Designing a minibinder against Cla_1413

The target is the UPF0102 protein Cla_1413 from Campylobacter lari.

Target sequence: MALSQYLFGIKGEDIACEYLKNKDFEILERNFHSKFGEIDIIAKKDKILHFIEVKSTQGNYEVAYRLDGKKYNKIIKTIEYYFMKHKSNENFQLDLLCVYKDDIKLLENISY

Starting binder sequence: VSERRRFVDAVAALFDEAAREGRYANSPRFRRLYSLVSDTASDDDDVTDMDMEIAREALAFLQQ

The two are predicted to dock like this:
């Protein structure tokens, strides 16, 4: 039963990327930074662009919460900067990927 | 004090005027650029290369 402890020692974003790859996501960028904020993972699946916030915890506690209003606004502005910079306007989702000690949950489309 | 700050402030003012006139009310691109340029037009003296990139893209939108 050392596998979950071994994965726990790995940085949560690396675990998130492996999970997404196994679900047929194409990872486009990690740690996209703007003056407004950051986006942990930008990925694509089925022609939909996913902006993914990674949340990790070491406890047993269930933490399945929406982003608060201030953090949400920072992420939205960072997404706007992404589209400006890439000169694109694609269908997109904002997702929350929760990395627990023994589980991973992807909460899709938390922006509305 | 800087040329960069004057440029950013001028572009933000043009967006403020366009918004008051309703010129691009149905343009998602206008709304995105307005949000970005408004945040760069603060009293902060530290105008970055990112701020300039945003302002240049915003001005190009108005000139098309």
């Amino acid at each position: 039963m050392a596998l979950s402890q071994y994965l726990f020692g790995i940085k949560g974003e690396d675990i998130a990327c492996e999970y997404l790859k196994n679900k047929d996501f194409e990872i486009l960028e990690r740690n996209f930074h703007s003056k407004f904020g950051e986006i942990d993972i930008i990925a694509k699946k089925d022609k939909i662009l996913h902006f993914i916030e990674v949340k990790s915890t070491q406890g047993n506690y269930e933490v399945a919460y929406r982003l608060d209003g201030k953090k949400y606004n920072k992420i939205i502005k960072t997404i706007e900067y992404y589209f400006m910079k890439h000169k694109s306007n694609e269908n997109f989702q904002l997702d929350l990927l929760c990395v627990y000690k023994d589980d991973i949950k992807l909460l899709e489309n938390i922006s509305y | 004090v800087s040329e960069r700050r004057r440029f950013v402030d001028a572009v933000a003012a043009l967006f403020d005027e366009a918004a008051r006139e309703g010129r691009y009310a149905n343009s998602p691109r206008f709304r995105r650029l307005y949000s970005l340029v408004s945040d760069t037009a603060s009293d902060d003296d530290d105008v970055t290369d990112m701020d300039m990139e945003i302002a240049r893209e915003a001005l190009a939108f108005l000139q098309q």

All structures and binding effects here are computed predictions, and experiments might show something different.

Mutant 1 makes Leu36Phe in helix 2 of the starting binder, which has no reliably modelled contacts. Is it predicted to bind more strongly?

Result: No, more weakly. The mutant cannot be placed reliably either, so contacts offer no explanation.

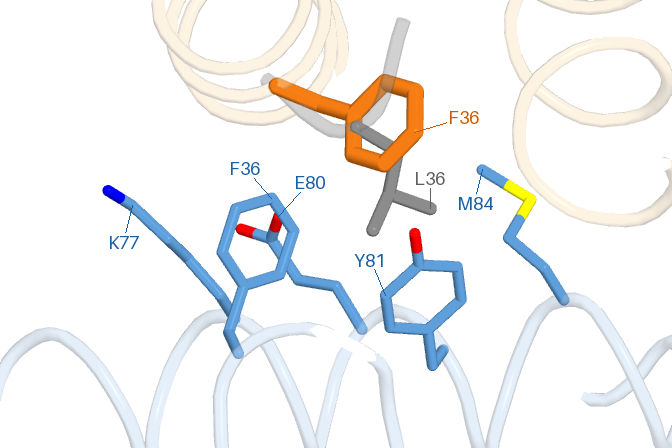
Leu36Phe near target Phe36, Glu80, Tyr81 and Met84, with the old side chain gray, the new one orange and target residues blue. The close-ups each come from a single predicted structure, whose polar contacts are dashed; the discussion ignores those that don't recur across predictions.

Mutant 2 replaces two helical acids, neither with established contacts, through Asp39Met and Glu53Tyr. Is it a predicted improvement over the parent sequence, the best design so far?

Result: No, it is a step backward. Its position remains uncertain, as does the cause.

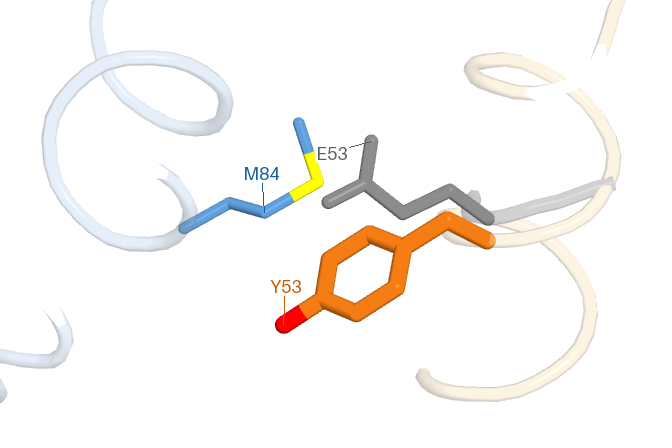
Glu53Tyr near target Met84, with the old binder overlaid on the new pose.

Mutant 3 makes Asp51Ser and Ile54Leu in helix 3 of the same unplaced binder. What is the likely effect?

Result: A predicted loss in binding, with no dependable interface to explain it.

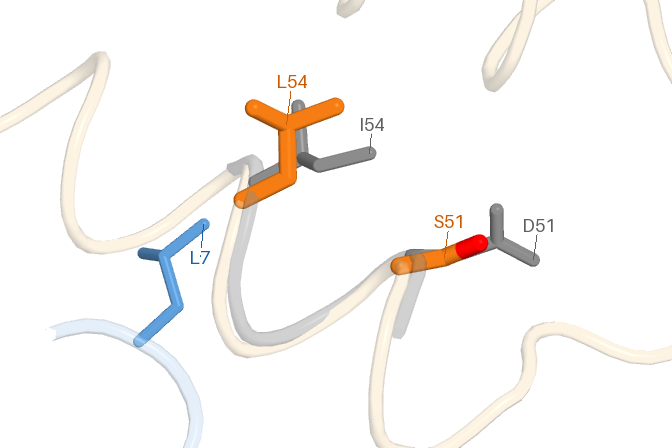
Ile54Leu and Asp51Ser with target Leu7, the old binder overlaid on the new pose.

Mutant 4 pairs Asp51Ser with the loop edit Thr48Asp, again replacing residues without established contacts. Is it predicted to be a stronger binder?

Result: Yes, stronger, and both edits are carried forward. The binder now adopts a defined position, with Asp48 forming a salt bridge to target Lys35 and Ser51 hydrogen bonding to the same lysine. Together they may anchor that target loop.

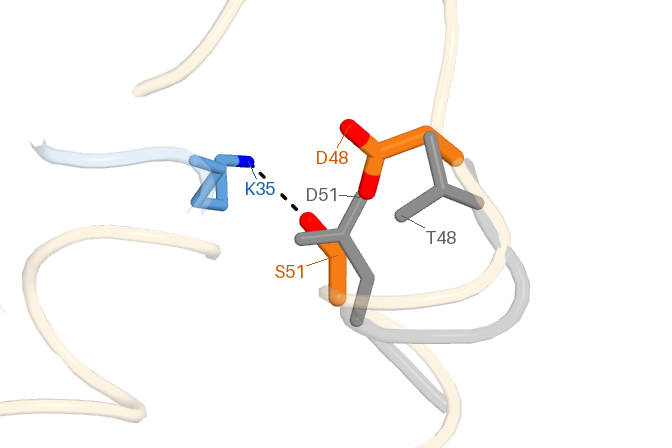
Asp51Ser and Thr48Asp beside target Lys35.

Mutant 5 makes Met50Gln in helix 3, where the methionine rests against target Ser34, Lys35 and Tyr81. Does it improve on the parent sequence?

Result: No, predicted binding is on par, so Met50 stays. Glutamine touches target Ser34 and Tyr81 and hydrogen bonds to Tyr81 and the Lys35 backbone. These bonds may only repay the cost of removing its amide from water.

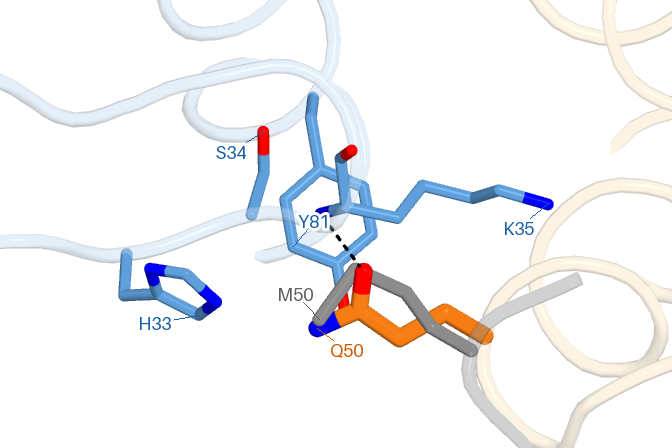
Met50Gln beside target Ser34, Lys35 and Tyr81.

Mutant 6 combines Asp39Arg and Glu57Gln. In helix 2, Asp39 touches target Phe36 and forms a salt bridge with Lys77. In helix 3, Glu57 touches target Met84 and pairs with Lys87. What is the likely effect?

Result: A large predicted loss, and the binder no longer settles into place. Arginine may repel target Lys77, while glutamine gives up the charge attraction to Lys87.

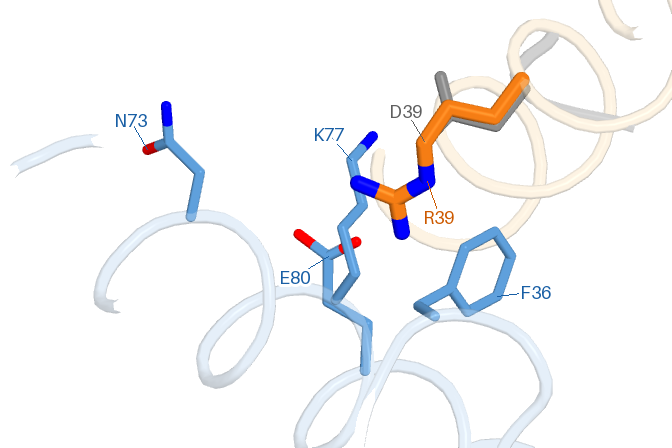
Asp39Arg near target Phe36, Lys77 and Glu80, with the mutant overlaid on the earlier pose.

Mutant 7 makes only Glu57Ala, shortening the side chain that meets target Met84 and Lys87. Is stronger binding expected?

Result: No, weaker, and the placement becomes uncertain. This single edit suggests that the glutamate's salt bridge, its packing or both help hold the interface.

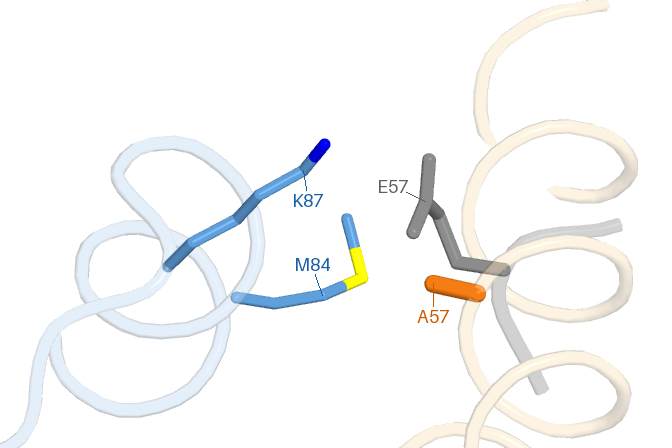
Glu57Ala near target Met84 and Lys87.

Mutant 8 combines Asp48Thr and Met50Glu. Asp48 pairs with target Lys35, while Met50 lies against target Ser34, Lys35 and Tyr81. Is this an improvement over the parent sequence?

Result: No, it is a predicted step backward, without a reliable pose. Losing the loop's salt bridge or partly burying a new charge could be responsible.

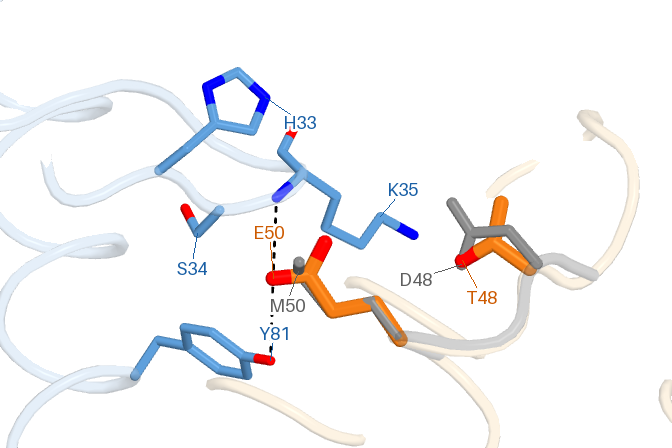
Met50Glu and Asp48Thr near target Ser34, Lys35 and Tyr81.

Mutant 9 makes Arg32Phe and Thr40Val in helix 2. Arg32 lies against target Glu80 and Phe83 and hydrogen bonds to Asn89, while Thr40 only grazes target Lys35. What is the likely effect?

Result: A predicted gain in binding, and both edits are kept. Phe32 contacts target Glu80, Phe83 and Met84, and Val40 meets target Phe36. Both plausibly suit this largely nonpolar surface, though their contributions cannot be separated.

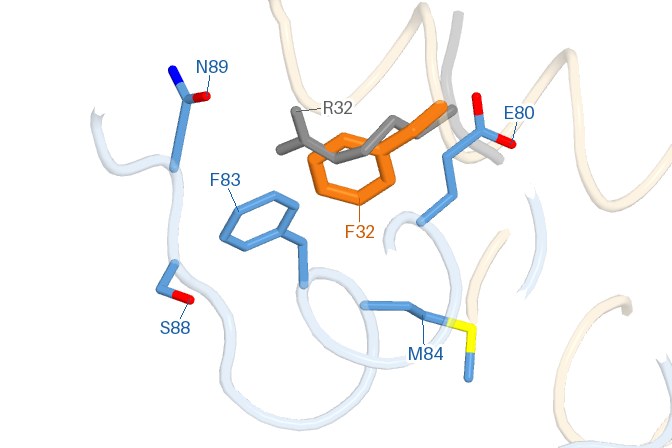
Arg32Phe among target Glu80, Phe83, Met84 and Asn89.

Mutant 10 makes Pro28Arg in helix 2, where the proline touches target Asn89. Is it predicted to bind more strongly?

Result: Yes, far more strongly, and the edit joins the parent sequence. Arg28 lies against target Asn89 and Phe92, hydrogen bonding to Asn89 and the Glu90 backbone. Binder Phe32 trades target Met84 for Phe92, and binder Arg29 loses a close like-charge encounter with target Lys87. Arginine's reach and hydrogen bond donors probably help secure this target loop.

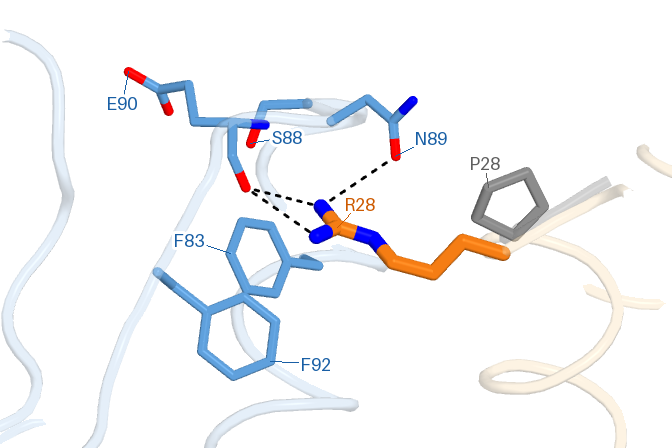
Pro28Arg beside target Asn89, Glu90 and Phe92.

Mutant 11 combines Ala10Glu and Met50Gln. Ala10, in helix 1, has no persistent target contact, while Met50 touches target Ser34, Lys35 and Tyr81. Does the pair improve on the parent sequence?

Result: No, predicted binding is on par, and neither edit is kept. Glu10 finds no partner. Gln50 retains the packing and hydrogen bonds to target Tyr81 and the Lys35 backbone, and binder Asp48 settles against that lysine, all without evident benefit.

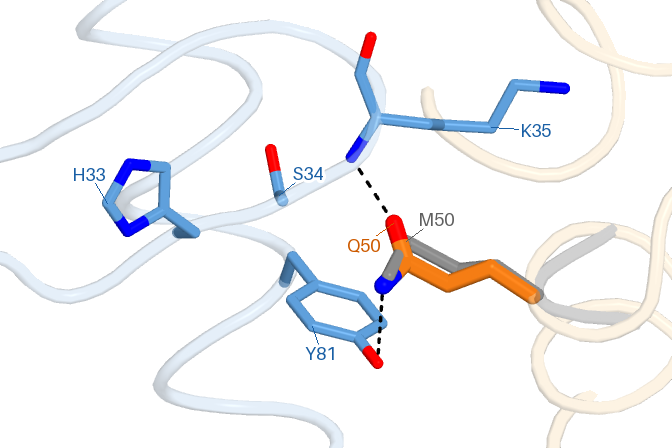
Met50Gln near target Ser34, Lys35 and Tyr81.

Mutant 12 makes Asp9Asn, neutralizing a helix 1 residue with no lasting target contact. What is the likely effect?

Result: No real change is predicted, so Asp9 stays. Asparagine also makes no steady contact, which probably explains the tolerance.

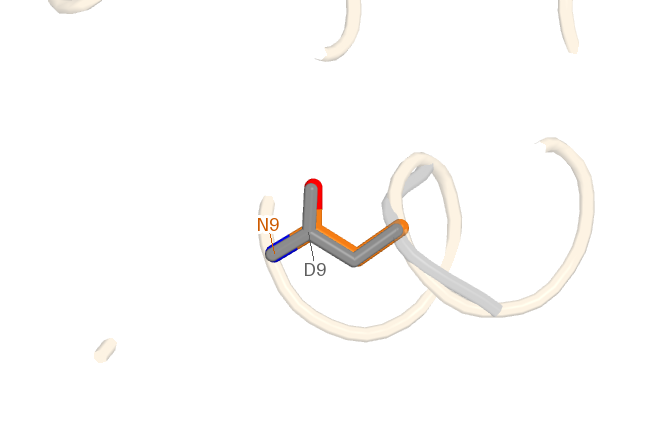
Asp9Asn, with no target residue close enough to draw.

Mutant 13 makes Met50Gln alone in the current parent sequence, where methionine still meets target Ser34, Lys35 and Tyr81. Is it a stronger binder?

Result: No, it is predicted to bind about as well, and Met50 remains. Glutamine keeps those contacts and again bonds to target Tyr81 and the Lys35 backbone. Extra hydrogen bonds need not make a better interface.

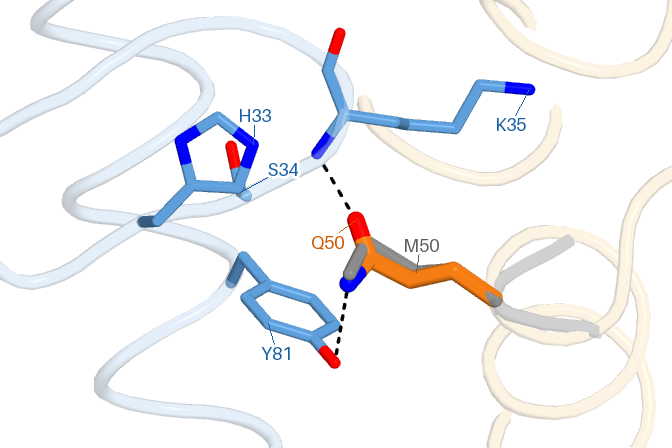
Met50Gln with target His33, Ser34, Lys35 and Tyr81.

Mutant 14 combines Arg28Trp and Ile54Met. Arg28 engages target Asn89, Glu90 and Phe92, while Ile54, in helix 3, sits against target Phe36, Tyr81 and Met84. Is this an improvement over the parent sequence?

Result: No, it is a large predicted step backward, with no dependable placement. Tryptophan probably cannot reproduce arginine's hydrogen bonds, and flexible methionine may fit the nonpolar patch less well than branched isoleucine.

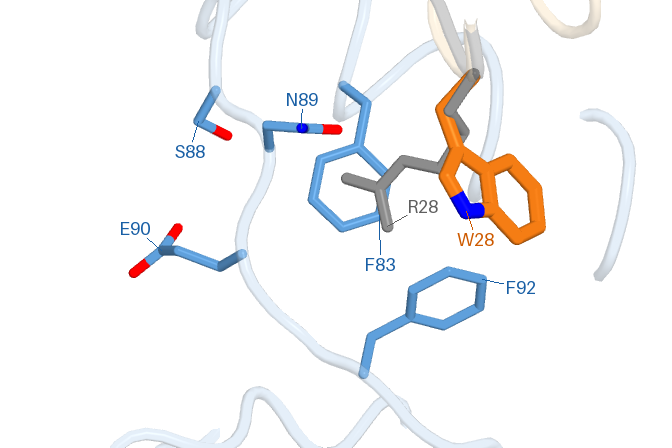
Arg28Trp near target Asn89, Glu90 and Phe92, with the mutant overlaid on the earlier pose.

Mutant 15 combines Arg28Ala and Leu36Phe. Arg28 bonds to target Asn89 and Glu90, while Leu36 nestles among target Phe36, Glu80, Tyr81 and Met84. What is the likely effect?

Result: A large predicted loss, leaving the pose unresolved. Alanine cannot make arginine's side-chain bonds, and the new ring may crowd leucine's site. Either edit could dominate.

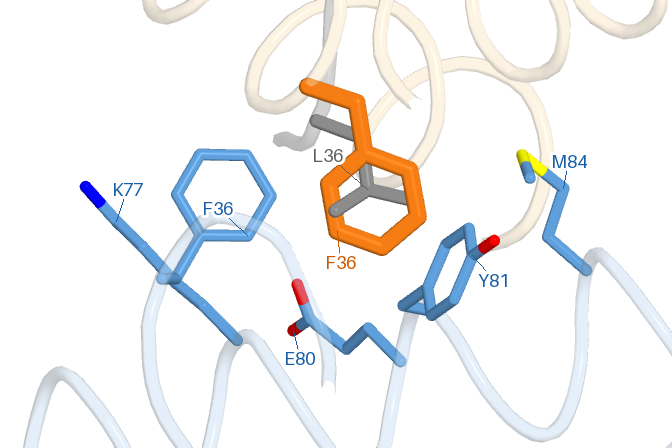
Leu36Phe among target Phe36, Glu80, Tyr81 and Met84.

Mutant 16 makes Asp39Ala, removing the acid that touches target Phe36 and pairs with Lys77. Is stronger binding expected?

Result: No, about the same, so Asp39 stays. Alanine still touches both residues. The salt bridge disappears, as do binder Ser35's backbone bond to target Lys77 and binder Arg29's contacts with target Phe83 and Lys87. A new salt bridge from binder Asp43 to target Lys35 may compensate.

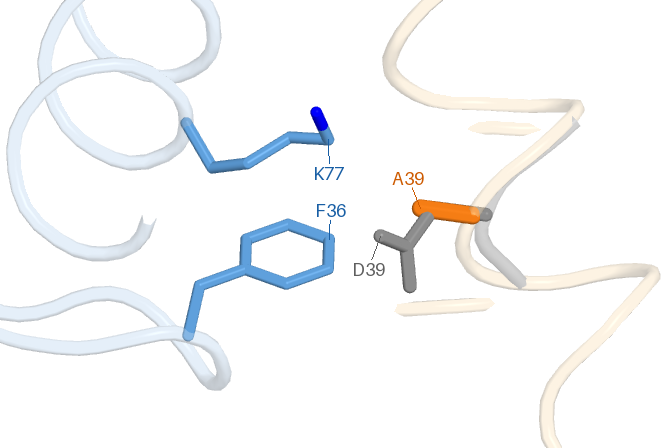
Asp39Ala beside target Phe36 and Lys77.

Mutant 17 combines Phe32Tyr and Ile54Met. Phe32 contacts target Glu80, Phe83 and Phe92, and Ile54 contacts target Phe36, Tyr81 and Met84. Does it improve on the parent sequence?

Result: No, predicted binding is far worse, and the binder cannot be placed reliably. Burying tyrosine's hydroxyl may be costly, but Ile54Met, shared with mutant 14, could also explain the loss.

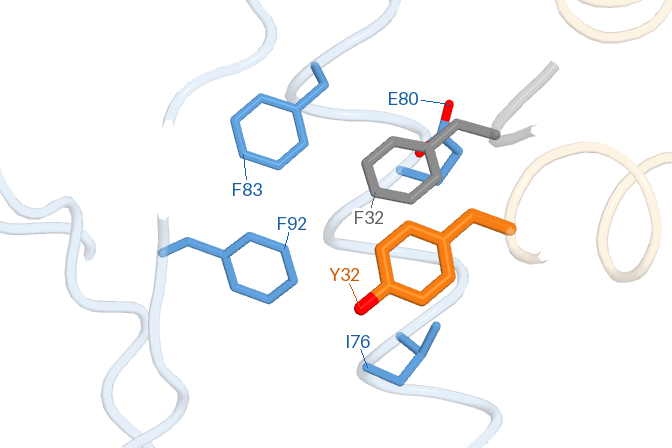
Phe32Tyr near target Glu80, Phe83 and Phe92.

Mutant 18 combines Ser35Leu and Glu53Asp. In helix 2, Ser35 hydrogen bonds to target Lys77 and Glu80. In helix 3, Glu53 hydrogen bonds to target Tyr81, touches Met84 and forms a salt bridge with Lys85. What is the likely effect?

Result: A large predicted loss. Leu35 merely rests against target Glu80, and Asp53 only brushes target Met84. Binder Val40 leaves target Phe36, although binder Asp43 gains a salt bridge to target Lys35. Leucine's lack of a hydroxyl and aspartate's shorter reach probably undo the polar contacts.

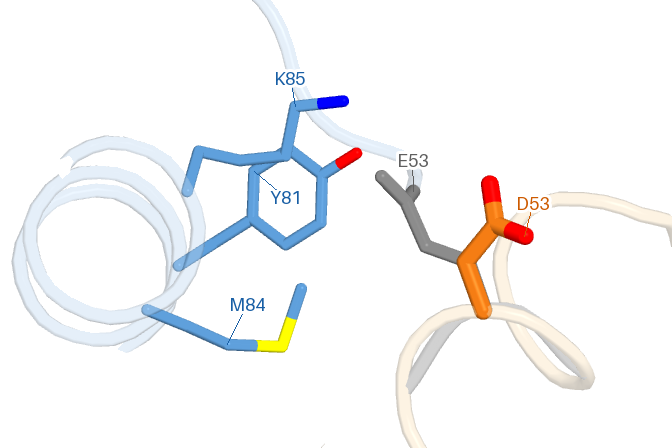
Glu53Asp near target Tyr81, Met84 and Lys85.

Mutant 19 makes Val47Pro at a binder loop position with no persistent target contact. Is it a stronger binder?

Result: No, it is predicted to bind about as well, and Val47 stays. Proline makes no steady contact either, and the loop seems to accommodate its rigidity.

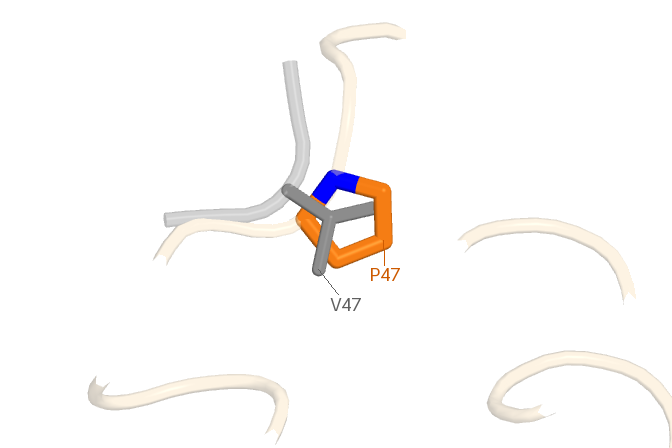
Val47Pro, with no target residue close enough to draw.

The best design carries Pro28Arg, Arg32Phe, Thr40Val, Thr48Asp and Asp51Ser. It has a confidently modelled interface and is predicted to bind far better than the start.

Final binder sequence: VSERRRFVDAVAALFDEAAREGRYANSRRFRFLYSLVSDVASDDDDVDDMSMEIAREALAFLQQ

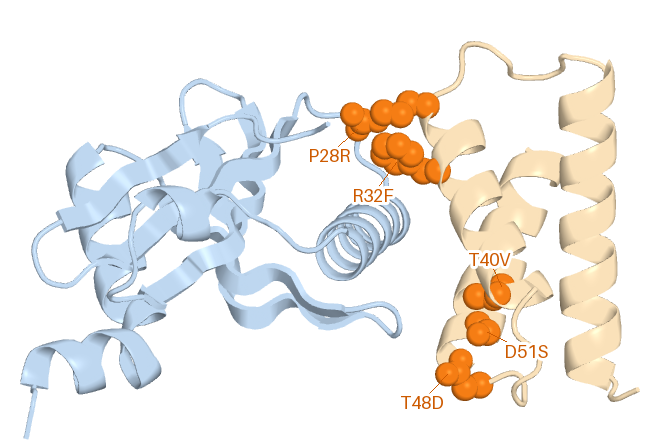
The final complex, with the target pale blue, the binder pale orange and side chains that differ from the start as orange spheres.

The predictions favor a nonpolar core on binder helices 2 and 3. Leu36 and Ile54 cover target Phe36, Tyr81 and Met84, Val40 adds to that patch, and Phe32 meets target Phe83 and Phe92.

Around this core they favor polar side chains with suitable reach. Single edits best support Arg28, bonding to target Asn89 and Glu90, and Glu57, pairing with target Lys87. Paired edits support Asp48 and Ser51 at target Lys35, Ser35 at target Lys77 and Glu80, and Glu53 at target Tyr81 and Lys85. Binder position 50 accepts methionine or glutamine, 39 tolerates alanine, and the edits at 9, 10 and 47 change little.

The predictions argue against removing the binder's acid at 57. With less certainty, because the edits come in pairs, they also discourage replacing Arg28 or Asp48, shortening Glu53, or placing tyrosine at 32, leucine at 35, phenylalanine at 36, arginine at 39, glutamate at 50 or methionine at 54.